The binder covers a broad helical face of a pentatricopeptide repeat-containing protein from Acereae, or possibly one domain of that protein. The surface mixes polar and charged side chains with exposed hydrophobic ones. The binder is a 94-residue minibinder that lays two helices against it.

Target sequence: MLNQGVHPTTVTFNVLLDELCKSGKMDEANMLYKLMIHRGVQPNTYTYNILMDGYCLVGRIHEADKLFVSMASKGFMPNVVSYNILIDGYCNNKKVDEAMNLYREMISKGIRPDVVNYNTLLISLFNVGRVGDARKLFDEMQVNDVAS

Starting binder sequence: DDDDDEEDRQEKRFERWRAMRQQRHNRENLMRLMDTYRFIPRERDDDDDDDPDDDDPDDDDEDIEEFLDILDALLDNVEEELRDLLDNFDDDDD

Structure prediction before any mutation:
């Protein structure tokens, strides 16, 4: 795959990492990430978002959360996509309290959730029978769209 | 330079693909939720002892209909977003 006569870039590694993560091959993705570092090819925020999304897809949500928490110490600030990945991951794994905590953290930092995040959170609340909380969030979504 | 442009394209494709995946998942969950609420017996709820039907504005049928209205609005929103995401894929011409 990566030959000695080829000098892959960050873009090359991120394509391969994304393909491995989408296939659920997270051990192989981690090995490729280590090779990226060994070759002196610099990861970026997108590299970590790929890995986080891959962990969420295979149900290793705590590994995705560890990456999210560690991004700042590695010199990369989590962005709106980083939050969306974790919120979606927690919701899809029936951990709605953790997703709501991230939602509130986004708001407190001035990062606005998008429509996909609101839909995911609302559906997750309905799925666990927290219909009163879902009503409150639905009202909050409508006010945020109007109160811009 | 070519690497910067390619990285921007990769990142945008990743974000669109993720959004599509999540909204497809949301649509499946919504359809199951709507089936669940549709099978709740509403005629029996009219006479439930907990909520006097004729004098109380909080009867079970109105709560269930409100939930279904919210779920319908969410489904319409999800279908619209999926249509927009698919149109952007077609415009990109891979």
């Amino acid at each position: 795959m990566l030959n000695q006569g080829v000098h892959p870039t960050t873009v090359t590694f991120n394509v391969l990492l994304d393909e491995l993560c989408k296939s659920g091959k997270m051990d192989e993705a981690n090995m490729l990430y280590k090779l990226m570092i060994h070759r002196g090819v610099q990861p970026n925020t997108y590299t970590y978002n790929i890995l986080m999304d891959g962990y969420c897809l295979v149900g290793r949500i705590h590994e995705a959360d560890k990456l999210f928490v560690s991004m700042a110490s590695k010199g990369f600030m989590p962005n709106v996509v980083s939050y969306n990945i974790l919120i979606d991951g927690y919701c899809n794994n029936k951990k709605v309290d953790e997703a709501m905590n991230l939602y509130r953290e986004m708001i407190s930092k001035g990062i606005r959730p998008d429509v996909v995040n609101y839909n995911t959170l609302l559906i997750s609340l309905f799925n666990v029978g927290r219909v009163g909380d879902a009503r409150k969030l639905f009202d909050e979504m409508q006010v945020n769209d109007v109160a811009s | 330079d070519d690497d910067d442009d390619e990285e921007d394209r990769q990142e945008k494709r990743f974000e669109r693909w993720r959004a599509m995946r999540q909204q497809r998942h949301n649509r499946e969950n919504l359809m199951r939720l709507m089936d669940t609420y549709r099978f709740i017996p509403r005629e029996r709820d009219d006479d439930d002892d907990d909520d006097p039907d004729d004098d109380d504005p909080d009867d079970d049928d109105e709560d269930i209909e409100e939930f279904l209205d919210i779920l319908d609005a969410l489904l319409d929103n999800v279908e619209e977003e999926l249509r927009d995401l698919l149109d952007n894929f077609d415009d990109d011409d891979d």

Binder helix 1 runs from target V11 past Y46, D53 and D88 to I123, while helix 2 lies over target L122, F126, R135 and F138. All structures and outcomes described here are computed predictions, judged at the interface, rather than measurements. Each variant is compared with the reference, the best design up to that point, which is initially the starting binder.

The first variant makes the swaps L30->R and L33->M in helix 1, where L30 rests on target I123 and L33 on F126 and N127. It is strongly disfavored by the calculation. R30 still reaches I123, but M33 retains only F126, and helix 2 loses its salt bridge to target R135 as its packing shifts. A charge beside hydrophobic I123 may be costly, though the methionine could also contribute.

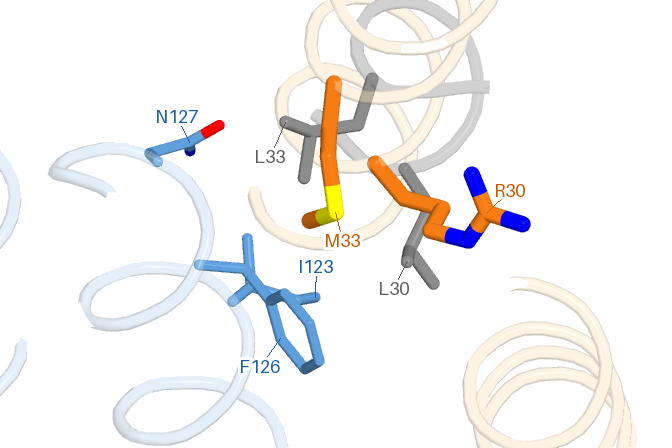
L30->R and L33->M beside target I123, F126 and N127, with old side chains gray, new ones orange and target residues blue. In every panel, a dashed line is a polar contact in that particular model; the text counts only contacts that most of the models share.

The next pairs E11->K with N26->D. Binder E11 lies against target Y46, and N26 hydrogen-bonds to T120 while touching I123. This variant is predicted to bind better and becomes the reference. Both new side chains keep those partners, and binder L33 and A73 gain contact with target I123 and F138, respectively. D26 also sits near the like charge of target D88, so the contacts offer no clear explanation for the gain.

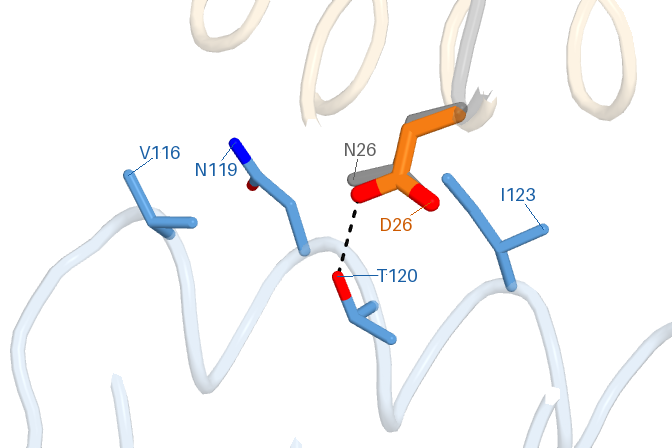
N26->D among target V116, N119, T120 and I123.

N77->S shortens a helix 2 residue that touches target V115, and D93->N alters a loop position with no steady contact. Together they are predicted to be deleterious. S77 forms a hydrogen bond to target N119 but leaves V115, while N93 remains off the interface. The lost packing may outweigh the new bond.

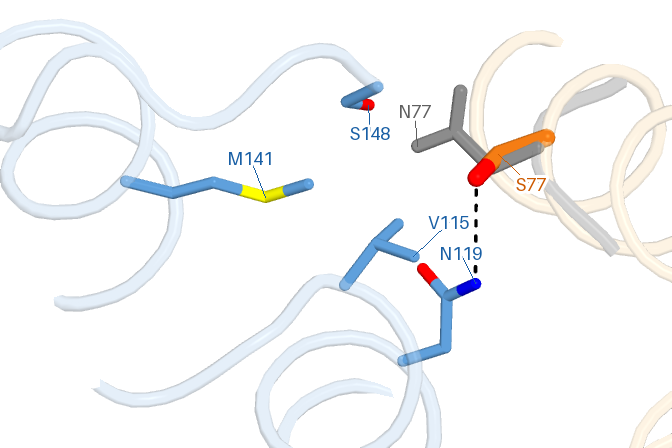
N77->S near target V115, N119 and M141.

In D3->K with I70->V, the old aspartate only grazes target T9 and V11, whereas the isoleucine nestles among F126, R135 and F138. The combination is predicted to be very harmful, and no reliable complex emerges. Valine is just one carbon smaller, which could matter in a closely fitted site, but the charge reversal at position 3 cannot be excluded.

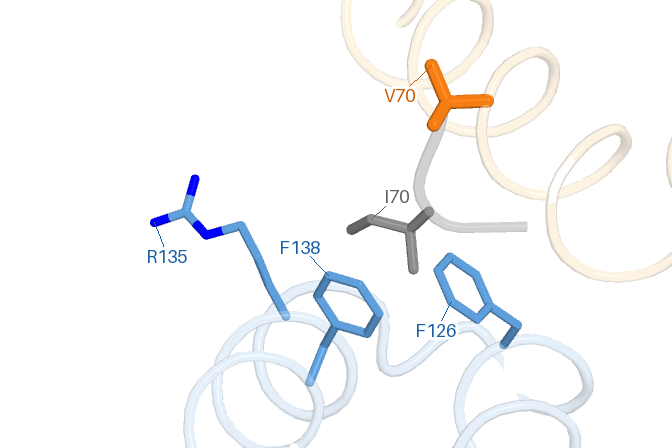
I70->V laid onto the reference pose, with target F126, R135 and F138.

A19->L in helix 1 and D59->Y in a loop replace residues that have no lasting contact with the target. The calculation favors the pair, and both swaps enter the reference. L19 now packs against target V116 and Y59 against V131, and binder N77 gains a hydrogen bond to N119. Each larger side chain covers an exposed valine, plausibly extending the hydrophobic interface, although their shares of the gain are unknown.

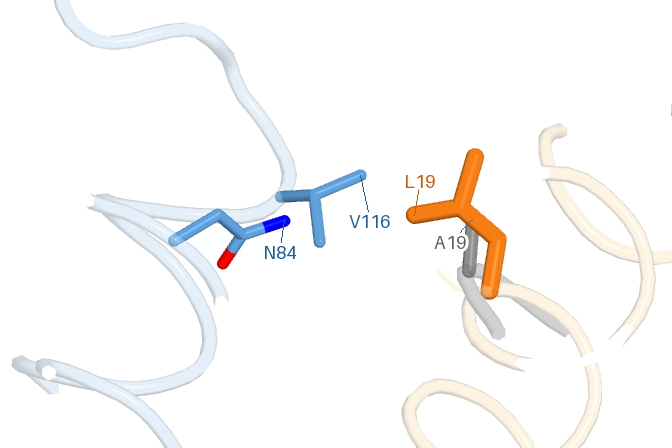
A19->L beside target N84 and V116.

L33->V trims the leucine touching target I123, F126 and N127, while T36->R changes a residue with no regular partner. The result is predicted to be neutral, leaving the reference in place. V33 gives up I123, R36 hydrogen-bonds to N127, and binder Y37 engages the F126 backbone and V131. These added contacts bring no net advantage.

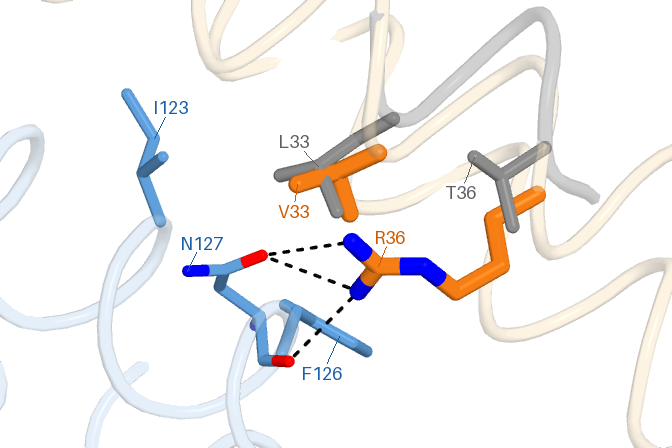
L33->V and T36->R with target I123, F126 and N127.

D63->E lengthens the binder's salt-bridge partner for target R135, and L71->Q replaces a leucine lying on F126. The variant is predicted to bind far worse, and its placement on the target is uncertain. Since glutamate preserves the charge, the likelier cause is the polar amide introduced against an aromatic ring.

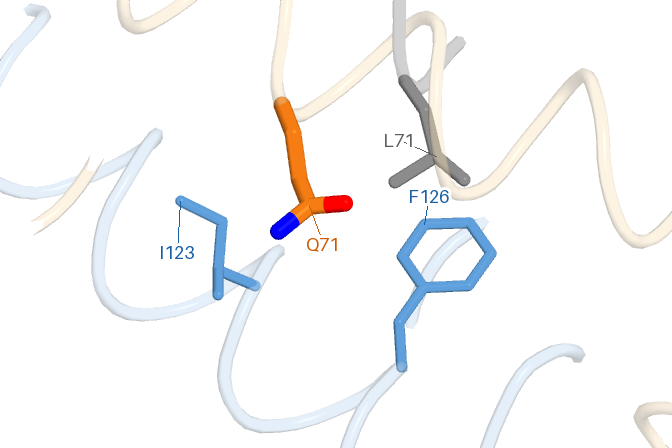
L71->Q superimposed on the reference pose, near target I123 and F126.

K12->R, at a position without steady contact, accompanies N29->L, where asparagine touches target I123. The two are predicted to be harmless but no improvement. R12 finds no partner and L29 stays on I123, while binder Y37 gains contacts and D26 loses its packing on T120. Making an existing contact more hydrophobic is apparently not sufficient here.

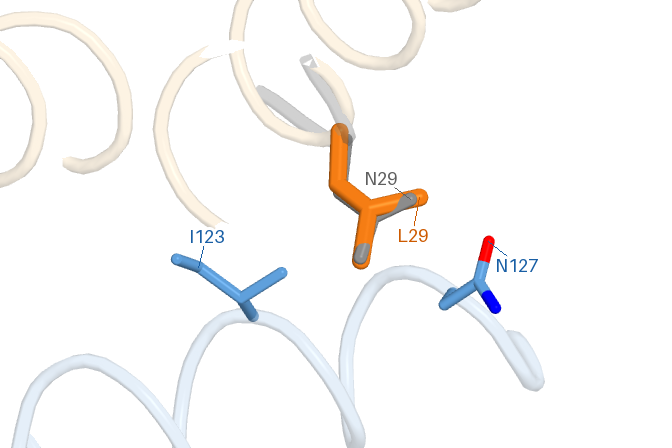
N29->L next to target I123 and N127.

F14->L and I70->T affect both helices. Binder F14 sits among target Y46, N49, I50, D53 and I85, and I70 spans F126 and F138. The calculation heavily disfavors this variant and yields no trustworthy pose. Leucine lacks the broad ring of phenylalanine, and threonine is smaller and more polar than isoleucine. Either could be responsible, though the result agrees with the earlier loss involving valine at position 70.

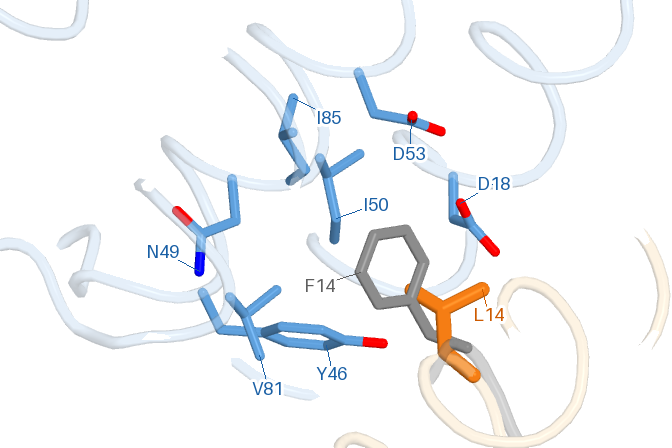
F14->L on the reference pose, surrounded by target Y46, N49, I50, D53 and I85.

E7->G removes a side chain that touches target V11 and Y46 and hydrogen-bonds to N14 and N44. Its companion, W17->R, replaces a ring resting on target K22. The pair is predicted to be harmful. G7 scarcely reaches V11, and R17 gains a salt bridge to D18 but brings a positive charge close to K22. Lost hydrogen bonds, repulsion and glycine's weak preference for helices may all contribute.

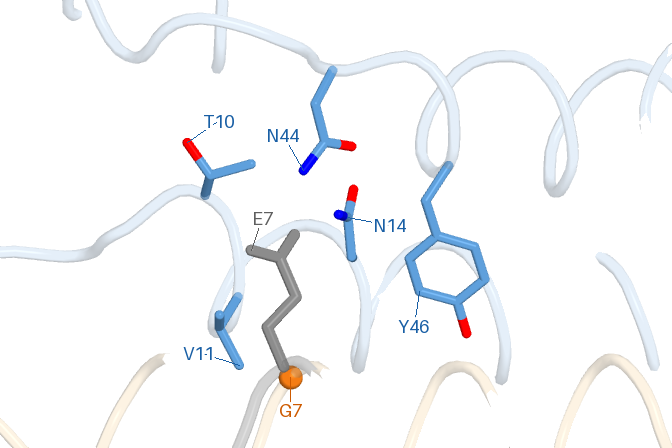
E7->G with target V11, N14, N44 and Y46.

D5->T changes a residue with no stable contact, and E15->V one that leans on target V81. Predicted binding is essentially unchanged. T5 remains free and V15 keeps the V81 contact, suggesting that this spot needs only a little nonpolar surface, which the stem of glutamate already supplies.

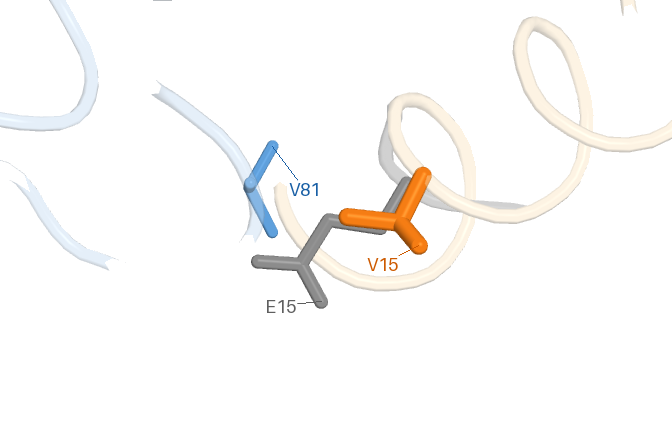
E15->V against target V81.

K11->E restores the original residue at a position touching target Y46, and is combined with T36->R, where threonine has no steady partner. The calculation is indifferent to the change. E11 packs on Y46 as lysine did, and R36 only brushes F126 and N127. The charge at position 11 thus seems unimportant, which tentatively points to N26->D as the source of the earlier gain.

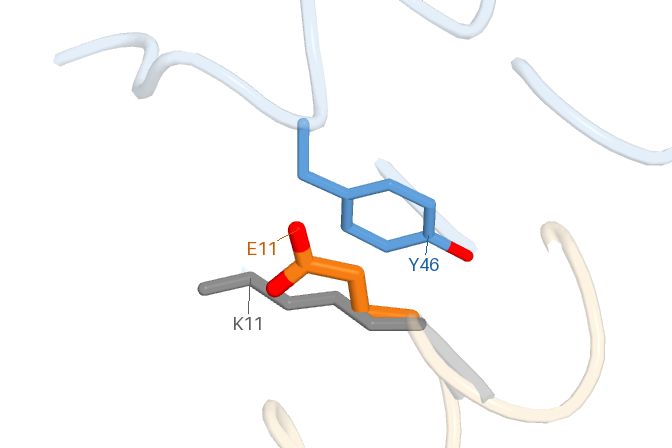
K11->E beside target Y46.

L33->V, at the contact with target I123, F126 and N127, is now paired with D56->P at a loop position clear of the interface. This variant is predicted to be neutral. V33 again keeps F126 and N127, binder Y37 again engages F126 and V131, and P56 makes no contact. Similar outcomes with different partner swaps suggest that valine is tolerated at position 33.

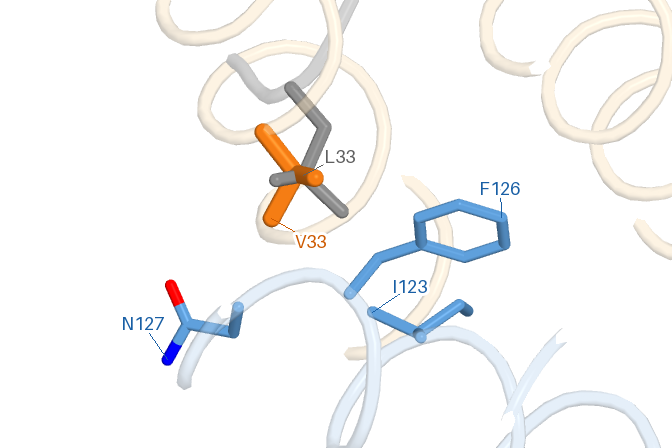
L33->V near target I123, F126 and N127.

L33->F enlarges the same residue, while L74->D replaces a helix 2 leucine packed on target L122 and F138. The swaps are predicted to be severely deleterious, with no dependable bound arrangement. Burying a carboxylate between hydrophobic side chains is probably expensive, and the larger ring at position 33 may add crowding.

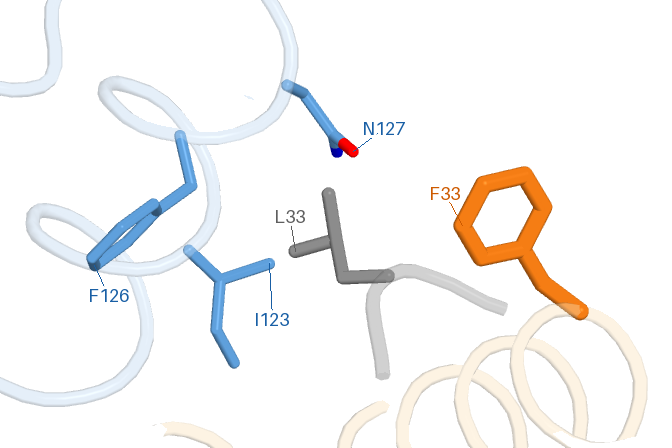
L33->F placed on the reference pose, with target I123, F126 and N127.

Q23->F alters a contact with target V116, and L74->Q revisits the leucine on L122 and F138. Binding is predicted to be much worse, and again the complex cannot be placed with confidence. Glutamine is uncharged, so the two results at position 74 suggest a need for nonpolar packing, although each includes a bulky phenylalanine swap elsewhere.

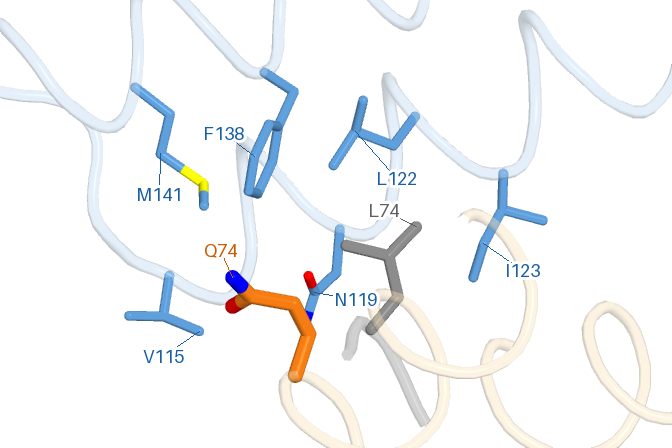
L74->Q among target N119, L122, I123, F138 and M141.

E6->D and Q23->A shorten two helix 1 residues, the first skimming target V11 and the second touching V116. They are predicted to be harmless, and the reference stands. Neither new residue keeps a steady contact, and binder E81 also leaves V115. These contacts appear dispensable, perhaps because binder L19 and Q22 also cover V116.

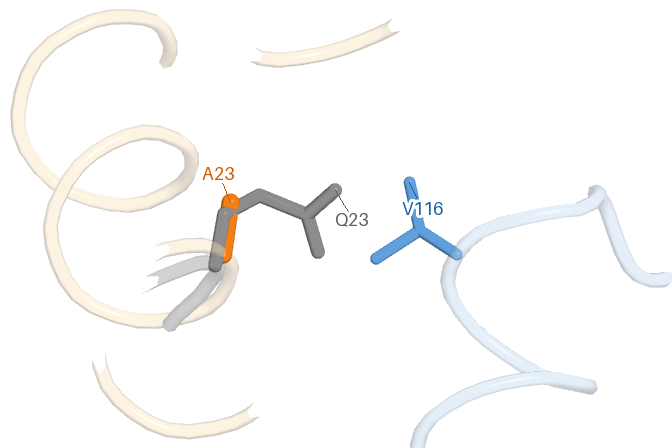
Q23->A near target V116.

E6->R and L19->R put arginines in place of the glancing contact with target V11 and the packing on V116. The variant is sharply disfavored by the calculation, which finds no convincing pose. The earlier alanine at position 19 was compatible with a modelled complex, so the difficulty may be a long, charged side chain beside V116 more than the loss of leucine. R6 may share the responsibility.

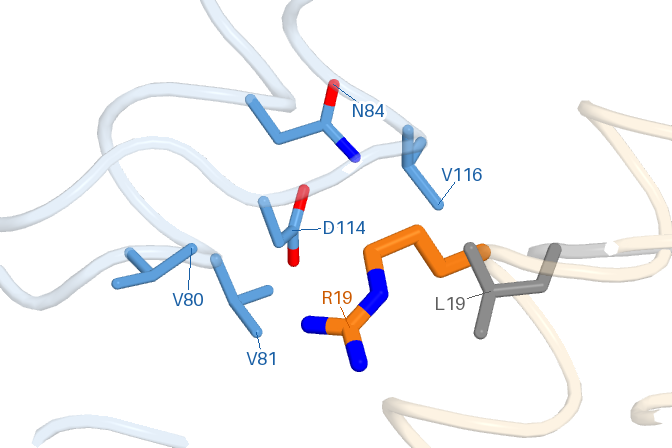
L19->R with target V81, N84, D114 and V116.

F14->Q and W17->D replace the rings that sit in the target's Y46, I50 and I85 site and on K22, respectively. This variant is predicted to bind far worse. Q14 touches only D18 and Y46, abandoning N49, I50, D53 and I85, while D17 forms a salt bridge with K22. The new ion pair presumably cannot repay the lost aromatic packing.

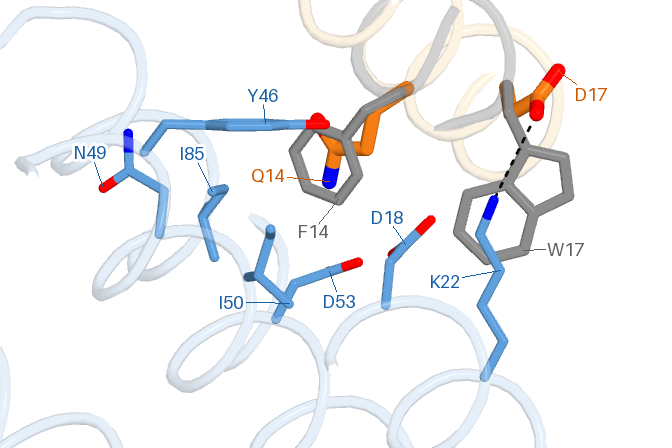
F14->Q and W17->D among target K22, Y46, I50, D53 and I85.

The best design overall carries E11->K, A19->L, N26->D and D59->Y. It is predicted to bind far better than the starting binder, and its interface is modelled with confidence.

Final binder sequence: DDDDDEEDRQKKRFERWRLMRQQRHDRENLMRLMDTYRFIPRERDDDDDDDPDDDDPDYDDEDIEEFLDILDALLDNVEEELRDLLDNFDDDDD

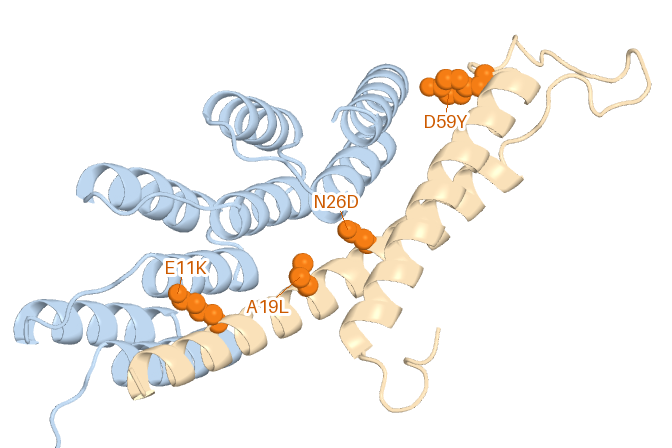
The final complex, with the target pale blue, the binder pale orange and side chains that differ from the start as orange spheres.

The predictions favor a binder that fills two hydrophobic regions of this target, although the paired swaps leave individual contributions uncertain. One, around target Y46, I50 and I85, suits an aromatic residue at binder position 14, with W17 nearby on K22. The other, formed by target L122, I123, F126 and F138, suits the aliphatic side chains of binder L30, I70, L71 and L74, alongside F67 and either leucine or valine at 33. Covering target V116 and V131 with binder L19 and Y59 is also favored.

The best model surrounds these regions with polar contacts. Binder E7 hydrogen-bonds to target N14 and N44, Q22 and D26 to T120, and N77 to N119. Binder R18 and R21 pair with target D88 and D53, and D63 and E66 with R135. Binder positions 11, 15, 29 and 36 tolerate the alternatives tried, and 23 can shrink to alanine. The calculations argue against shrinking F14 or I70, placing polar or charged groups at 30, 71 or 74, putting arginine at 19, or trading established packing for a new hydrogen bond or salt bridge.